# An antibody Fv against a RecA/RadA-family phage recombinase

The target is a bacterial RecA/RadA-family phage recombinase.

Target sequence: MAAITKSGTPSLSSATPPPNNRLSGLYAGEVIAAGDACVIKNDGKIYRASGAANDGNAVVDGFAATSAAPGESLSLYWGVNFNYGKNLTPGTSLYLSGTVPGGLDTAPSTGGTTVIGRVVDSTRIYVQKSY

Starting antibody Fv, heavy chain (HC) and light chain (LC), each numbered sequentially: VH: QVQLVQSGAEVKKPGASVKVSCKVSGYTFKDEIIHWVRQAPGKGLEWMGGFIPLLSYPIYAQKFQGRVTMTEDTSTDTAYMELSSLRSEDTAVYYCATGPFFEYDEDPEYPWGQGTLVTVSS VL: QSVVTQPPSVSAAPGQKVTISCSGSSSNPGFNSWSWYQQLPGTAPKLLIYDGSNRPSGIPDRFSGSKSGTSATLGITGLQTGDEADYYCGTYGYYSYRLVFGGGTKLTVL

The two are predicted to dock like this:
Amino acid sequence: MAAITKSGTPSLSSATPPPNNRLSGLYAGEVIAAGDACVIKNDGKIYRASGAANDGNAVVDGFAATSAAPGESLSLYWGVNFNYGKNLTPGTSLYLSGTVPGGLDTAPSTGGTTVIGRVVDSTRIYVQKSY
Amino acid sequence: QVQLVQSGAEVKKPGASVKVSCKVSGYTFKDEIIHWVRQAPGKGLEWMGGFIPLLSYPIYAQKFQGRVTMTEDTSTDTAYMELSSLRSEDTAVYYCATGPFFEYDEDPEYPWGQGTLVTVSS
Amino acid sequence: QSVVTQPPSVSAAPGQKVTISCSGSSSNPGFNSWSWYQQLPGTAPKLLIYDGSNRPSGIPDRFSGSKSGTSATLGITGLQTGDEADYYCGTYGYYSYRLVFGGGTKLTVL
Repeated sequence: MAAITKSGTPSLSSATPPPNNRLSGLYAGEVIAAGDACVIKNDGKIYRASGAANDGNAVVDGFAATSAAPGESLSLYWGVNFNYGKNLTPGTSLYLSGTVPGGLDTAPSTGGTTVIGRVVDSTRIYVQKSY
Repeated sequence: QVQLVQSGAEVKKPGASVKVSCKVSGYTFKDEIIHWVRQAPGKGLEWMGGFIPLLSYPIYAQKFQGRVTMTEDTSTDTAYMELSSLRSEDTAVYYCATGPFFEYDEDPEYPWGQGTLVTVSS
Repeated sequence: QSVVTQPPSVSAAPGQKVTISCSGSSSNPGFNSWSWYQQLPGTAPKLLIYDGSNRPSGIPDRFSGSKSGTSATLGITGLQTGDEADYYCGTYGYYSYRLVFGGGTKLTVL
């Protein structure tokens, strides 16, 4: 089980998504990297989601399109394509990684048992939130 | 090819400050962390902190919090580590090194600078 | 608070195999990446192994790495006198972005 590798800086692969696919007005509670799967925690801040057992981070509220230091603002996205990796196999199902916070894996993890994304082509993925 | 070239050796008195530079070539400052590591004579490696160039954000080891400042100058691709209130125990070789910010790339090198000797003596 | 332990020294004859083990504790052990560094006398450290078992280009395949739980192991086969060096393991926390080194192991080739 291995997280798929980001290539360069992941980014939205299309123009600004519709408001229904974006949640704005959020603040990072830790360092967030572009392309990270993220979760909102009970302090109201954003953290990297994780499929590891019992760490409390298995929900995905969306994906960051920009990197942020703690306290900086960012938006989360879902239902959209990201430029993400290279040499990806189209049609592969993606799950929340249990070994790399904010990362994705081609196999389920203990806490990340649902499909949260799909590979679109050799460089792009389609991402969703948990709900 | 990424190369890290550090500033030259320094001799300082207790209570002074030192600022070590680390010029990075063949690398853009957005994809990796620049770590600062020191090694006292005859001792092991000690992590002092890291700087995330993409975010202009330092993460300091607790031991050095309050005495260390890590910065960058993107116009010259140069990272800096400044250590204040020097003591004789701070005599060491100071290294910069790169490491992953995200996951690992296909062909990572993660080079180290050549080291900068800082001697603190009265 | 993470503490990483490795043996202070190890020795073996030329042509033999040696292993060096590191162990540590972490609240999130699945989110730590293990690396190994070689420091030849009078030189800067050099990366040998990253992410548990991977070798950078230019590192001979007689250097190998593995991990199990909160431990990591460096294996060196076909020992050469040029392998005499200090070897450090390091853990990098993907959660914390912090790097923690072991105390170092002096390898002597007798």

Every verdict on binding below is computed from a modelled interface, and neither structures nor outcomes were measured.

## The CDR-H3, CDR-H2 and CDR-L3 side chains

The first mutant carried HC F101I/F102M and LC Y95V. It was predicted to bind far worse than the parent sequence, which was therefore kept. In the parent, HC Phe101 in CDR-H3 packed against target Val31 and Ala33, and its neighbour HC Phe102 against target Lys6 and Ala33. LC Tyr95 in CDR-L3 packed on target Pro101 and made a backbone hydrogen bond to target Arg48. With the replacements, none of these residues could be placed with confidence. The loss of two aromatic rings from CDR-H3 may have contributed, but the three changes cannot be separated.

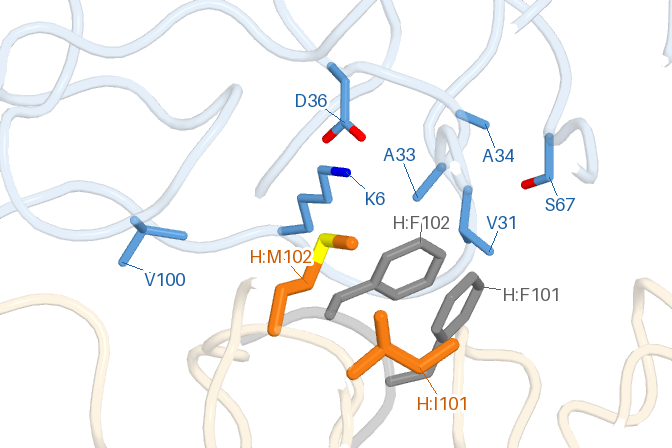
HC F101I/F102M near target Lys6, Val31 and Ala33, with the old side chains gray, the new ones orange and the target's residues blue. Throughout, dashed lines are the polar contacts of just the one model drawn; only those that persist from model to model count as bonds in the text.

The next mutant combined HC L55I/Y57Q with LC Y97G. Predicted binding was again greatly reduced, and the parent sequence stayed as it was. HC Leu55 and HC Tyr57, both in CDR-H2, had covered target Ser67, Ala68 and Ala69 (Leu55) and target Val31, Ala69 and Pro70 (Tyr57). LC Tyr97 in CDR-L3 had packed on target Val31 and Arg48, with a hydrogen bond to Arg48. The model offered no trustworthy position for the new residues. Glycine has no side chain to fill the space of a tyrosine, which probably hurt, though the CDR-H2 changes may have mattered as much.

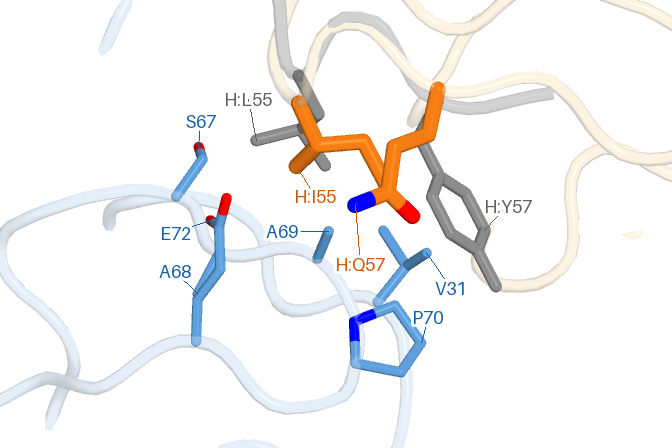
HC L55I/Y57Q laid onto the earlier design's pose, near target Val31, Ser67, Ala68, Ala69 and Pro70.

## CDR-L1, the CDR-H3 tip and LC position 95

HC G99Q/E103Y was then joined with LC F31Y. This mutant was predicted to bind better, and it became the new parent sequence. HC residue 99 had no steady target contact before or after. HC Glu103 had packed only on target Val100, whereas Tyr103 reached target Thr5 as well, and nearby HC Asp105 gained a hydrogen bond to Thr5. In CDR-L1, LC Phe31 had packed on target Gly98, Thr99 and Pro101. Tyr31 kept the last two, added Val100 and formed a hydrogen bond to target Ser50. A tyrosine hydroxyl plausibly suits that polar serine better than a bare phenyl ring, but the gain belongs to the set.

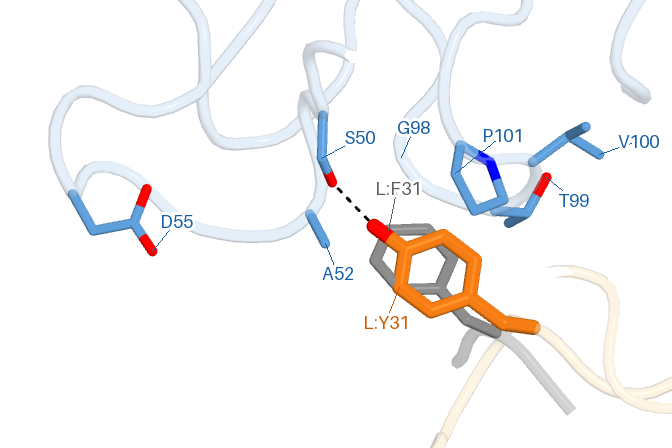
LC F31Y near target Ser50, Ala52, Thr99, Val100 and Pro101.

A mutant with the single replacement LC Y95R followed. Its predicted binding was essentially unchanged, so it was not carried forward. The arginine kept the backbone hydrogen bond to target Arg48 and the packing on Pro101. Its side chain added salt bridges to target Glu30 and Asp55 and a hydrogen bond to the backbone of Arg48. It also sat close to the like-charged Arg48 side chain, and that repulsion may have offset part of the benefit from the acidic partners.

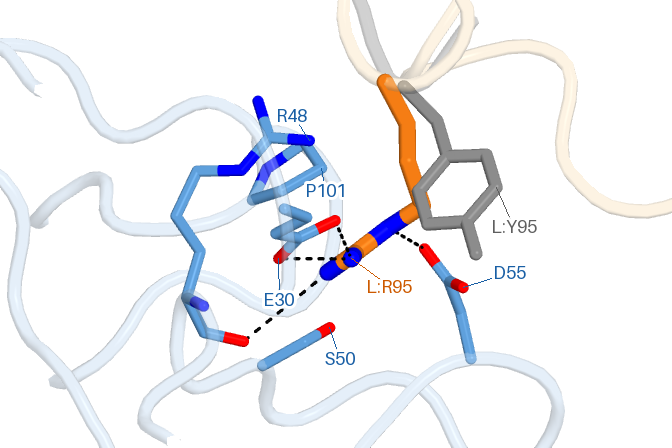
LC Y95R near target Glu30, Arg48, Asp55 and Pro101.

HC D31E/Y103E and LC Y31F came together in the next mutant, which was a poorer predicted binder; the parent sequence was retained. HC Glu31 in CDR-H1 kept the hydrogen bond to target Thr9 but lost the packing there. HC Glu103 held on to target Thr5 and gave up Val100, while HC Asp105 lost its hydrogen bond to Thr5. LC Phe31 packed on target Ala52, Thr99 and Pro101 without the hydrogen bond to Ser50. The loss of tyrosine's ring at HC 103 and its hydroxyl at LC 31 fits the decline, although neither was tested alone.

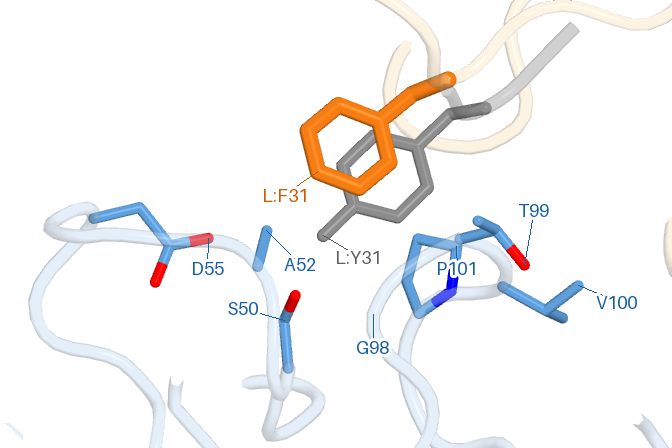
LC Y31F near target Ser50, Ala52, Thr99, Val100 and Pro101.

## CDR-H1, CDR-H2 and the flank of CDR-H3

The replacements HC F29H/Y57I/F101T made up the next mutant. The modelled interaction became far weaker, and the parent sequence remained in place. HC Phe29 in CDR-H1 had no steady target contact to lose. HC Tyr57, by contrast, had packed on target Val31, Ala69 and Pro70, and HC Phe101 on target Val31 and Ala33. All three new residues lacked a reliable placement. Isoleucine is apolar but not aromatic, so greasiness alone may not replace Tyr57; the accompanying F101T keeps that uncertain.

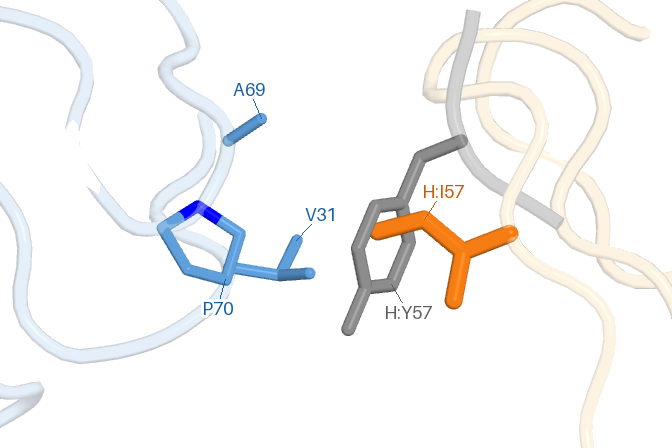
HC Y57I near target Val31, Ala69 and Pro70.

Another mutant held HC Y103L/E106V with LC Y95T. It underperformed the parent sequence in silico and was set aside. HC Leu103 still packed on target Val100 but no longer on Thr5. HC Glu106 had formed a salt bridge with target Lys86 and a hydrogen bond to target Ser7; Val106 had no steady contact. LC Thr95 kept only the packing on target Pro101, without the backbone hydrogen bond to Arg48. New contacts from HC Phe29, Phe102 and Tyr104 did not make up for this. Valine cannot pair with a lysine's charge, which is one likely cost among several.

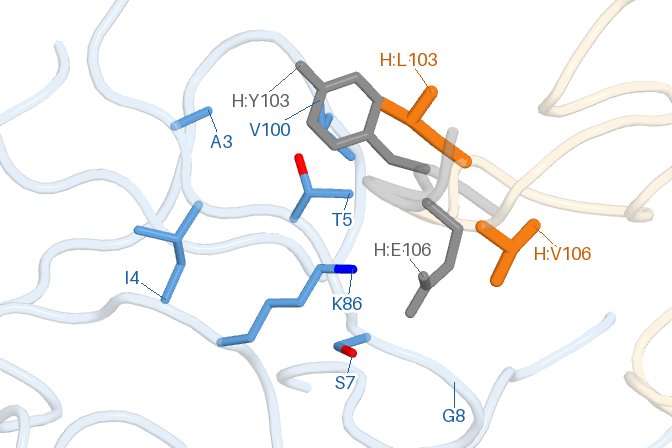
HC Y103L/E106V near target Thr5, Ser7, Lys86 and Val100.

HC P53V and LC Y97F were paired in the following mutant. It outperformed the parent sequence in silico and replaced it. HC residue 53 in CDR-H2 had no steady target contact with either side chain. LC Phe97 kept the packing on target Val31 and Arg48 but gave up the hydrogen bond to Arg48. Elsewhere, HC Ile52 packed on target Val31 and HC Phe102 gained target Thr9 and Ala34, while HC Asp31 lost its hydrogen bond to Thr9. The broader apolar packing may account for the improvement, but the contacts do not show which replacement brought it about.

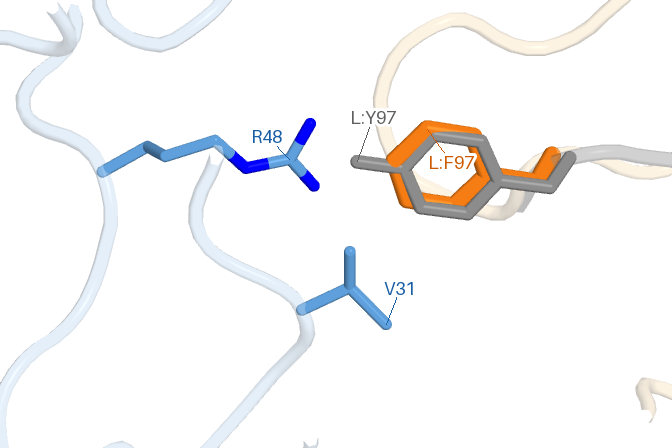
LC Y97F near target Val31 and Arg48.

## The CDR-H3 core and CDR-L3

HC F101D/F102Y was combined with LC Y95T. The resulting mutant was predicted to bind far worse, leaving the parent sequence unchanged. HC Phe101 had packed on target Val31 and Ala33, and HC Phe102 now covered target Thr9, Pro10, Ala33 and Ala34. None of the three replacements settled into a dependable pose. A charged aspartate is a poor match for the apolar Val31 and Ala33, a likely contributor, though the other two changes came with it.

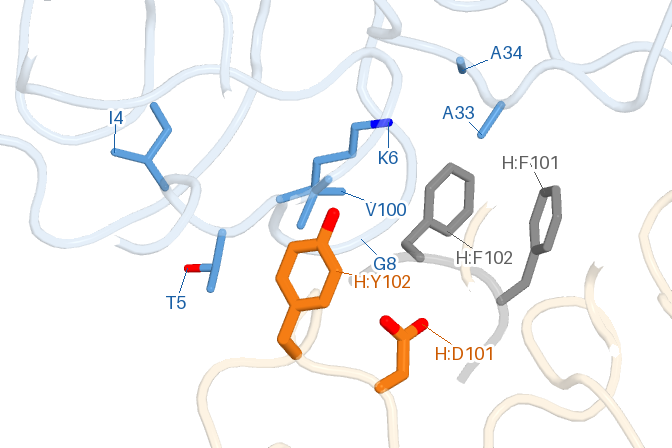
HC F101D/F102Y laid onto the earlier design's pose, near target Lys6, Ala33 and Ala34.

HC Y104W and LC Y95F formed the next mutant. Predicted binding was about the same, and the parent sequence was kept. HC Tyr104 had packed on target Lys6; Trp104 made only slight contact with target Thr5 and Lys6. LC Phe95 preserved both the backbone hydrogen bond to target Arg48 and the packing on Pro101. Since those contacts did not involve the tyrosine hydroxyl, its removal probably cost little.

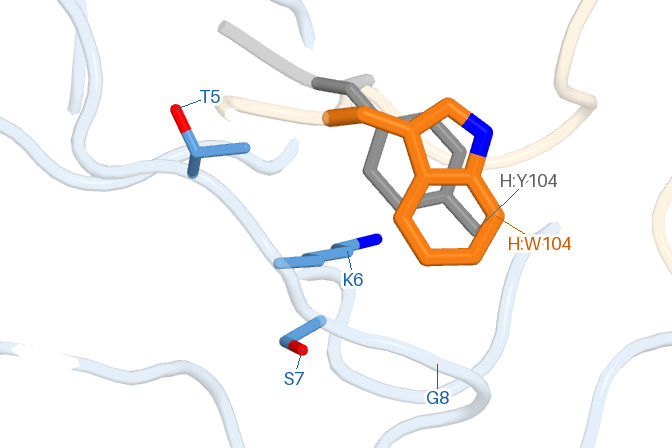
HC Y104W near target Thr5 and Lys6.

LC Y95R was then made alone in the current parent sequence, which now carried HC Val53 and LC Phe97. This mutant was a better predicted binder and became the new parent. Arg95 packed on target Glu30 and Pro101, formed a salt bridge with Glu30, and kept the backbone hydrogen bond to target Arg48. Its side chain also bonded to the Arg48 backbone, again with the two like charges close together. The attraction to Glu30 likely helped. Why the same replacement had made no difference in the earlier background is not explained by the contacts.

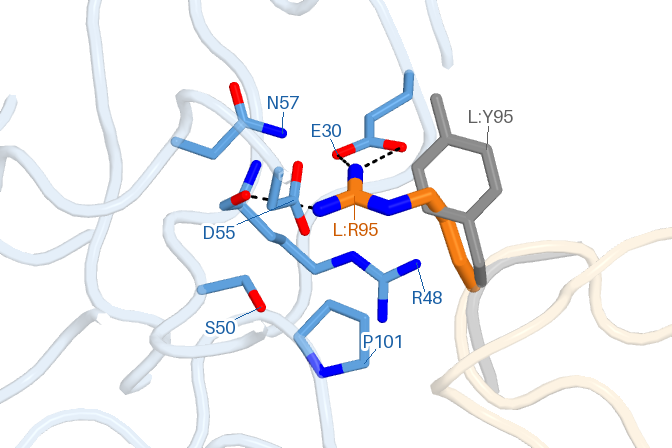
LC Y95R near target Glu30, Arg48 and Pro101.

## CDR-H2, CDR-L2 and the remaining contacts

HC D31Y/Y57R with LC D51E gave a mutant whose modelled interaction was much weaker, so the parent sequence stood. HC Asp31 had only grazed target Thr9, and LC Asp51 in CDR-L2 had only grazed target Met1. HC Tyr57 had the larger role, packing on target Val31, Ala69 and Pro70. No replacement was positioned convincingly. Placing arginine's charge against that apolar patch was probably unfavorable, but the other changes cannot be excluded.

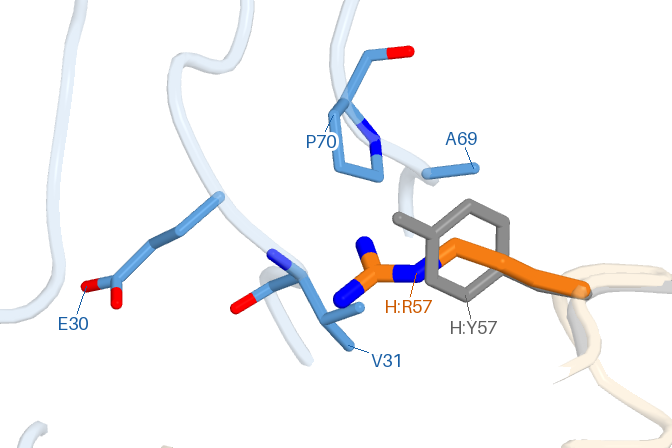
HC Y57R laid onto the earlier design's pose, near target Val31, Ala69 and Pro70.

LC Y94R was the sole replacement in the next mutant. Its predicted binding matched the parent's, and it was not carried forward. Arg94 retained the backbone hydrogen bond to target Arg48 and the packing on Val100. Its side chain added a hydrogen bond to the backbone of target Thr99, and LC Arg95 gained a salt bridge with target Asp55. The contacts do not explain why these additions brought no predicted gain.

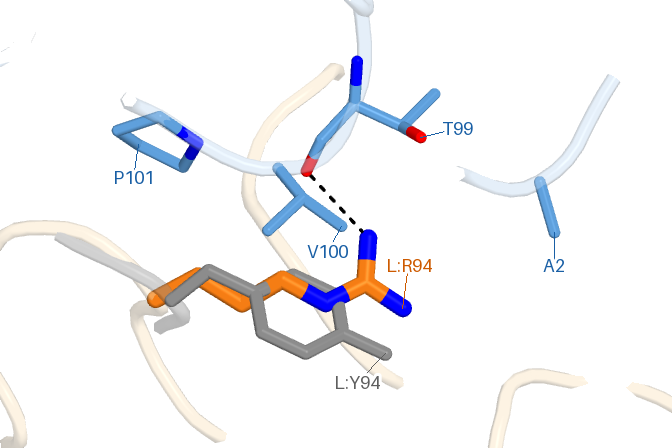
LC Y94R near target Thr99, Val100 and Pro101.

HC F101M was also made alone. The mutant was predicted to bind far worse, and the parent sequence was retained. Met101 touched target Val31 and Ala33 only lightly, where Phe101 had packed firmly. HC Phe102 also lost target Thr9, Pro10 and Ala34. Methionine is apolar but has no aromatic ring, which suggests that the ring itself matters here.

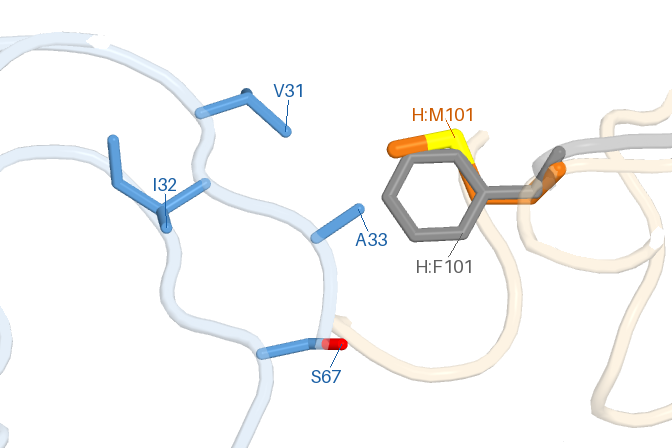
HC F101M near target Val31 and Ala33.

The overall best was thus the parent carrying HC P53V/G99Q/E103Y and LC F31Y/Y95R/Y97F, predicted to bind far better than the starting design.

Best design, heavy and light chains: VH: QVQLVQSGAEVKKPGASVKVSCKVSGYTFKDEIIHWVRQAPGKGLEWMGGFIVLLSYPIYAQKFQGRVTMTEDTSTDTAYMELSSLRSEDTAVYYCATQPFFYYDEDPEYPWGQGTLVTVSS VL: QSVVTQPPSVSAAPGQKVTISCSGSSSNPGYNSWSWYQQLPGTAPKLLIYDGSNRPSGIPDRFSGSKSGTSATLGITGLQTGDEADYYCGTYGYRSFRLVFGGGTKLTVL

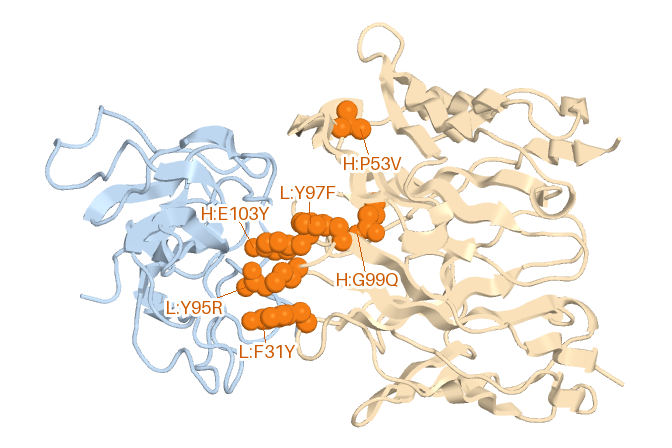
The whole final complex, with the target pale blue, the binder pale orange and the side chains that differ from the start as orange spheres.

## What this target wants from a binder

The predictions favor an aromatic, largely apolar heavy-chain core. The clearest case is HC 101, which wants phenylalanine against target Val31 and Ala33: methionine alone was strongly unfavorable, and isoleucine, threonine and aspartate appeared only in mutants that fared far worse. Keeping HC Phe102, Tyr57 and Leu55 is also favored, with less certainty, because their replacements were always tested in combination.

At the edge of CDR-H3, tyrosine at HC 103 is favored over glutamate or leucine, and HC Glu106 is worth keeping opposite target Lys86. In CDR-L1, tyrosine at LC 31 is favored over phenylalanine, with target Ser50 as a polar partner. All of this evidence comes from combined replacements.

In CDR-L3, LC 95 favors arginine near target Glu30, although the benefit depended on the background. Tyrosine and phenylalanine appeared serviceable there, while valine and threonine occurred only in losing combinations. LC 97 favors an aromatic side chain; phenylalanine did well alongside HC P53V, and glycine is best avoided. LC 94 tolerated arginine without predicted gain, consistent with a role played partly through its backbone.

Above all, the predictions advise against trading the CDR-H3 core's aromatic rings for flexible, small or charged side chains.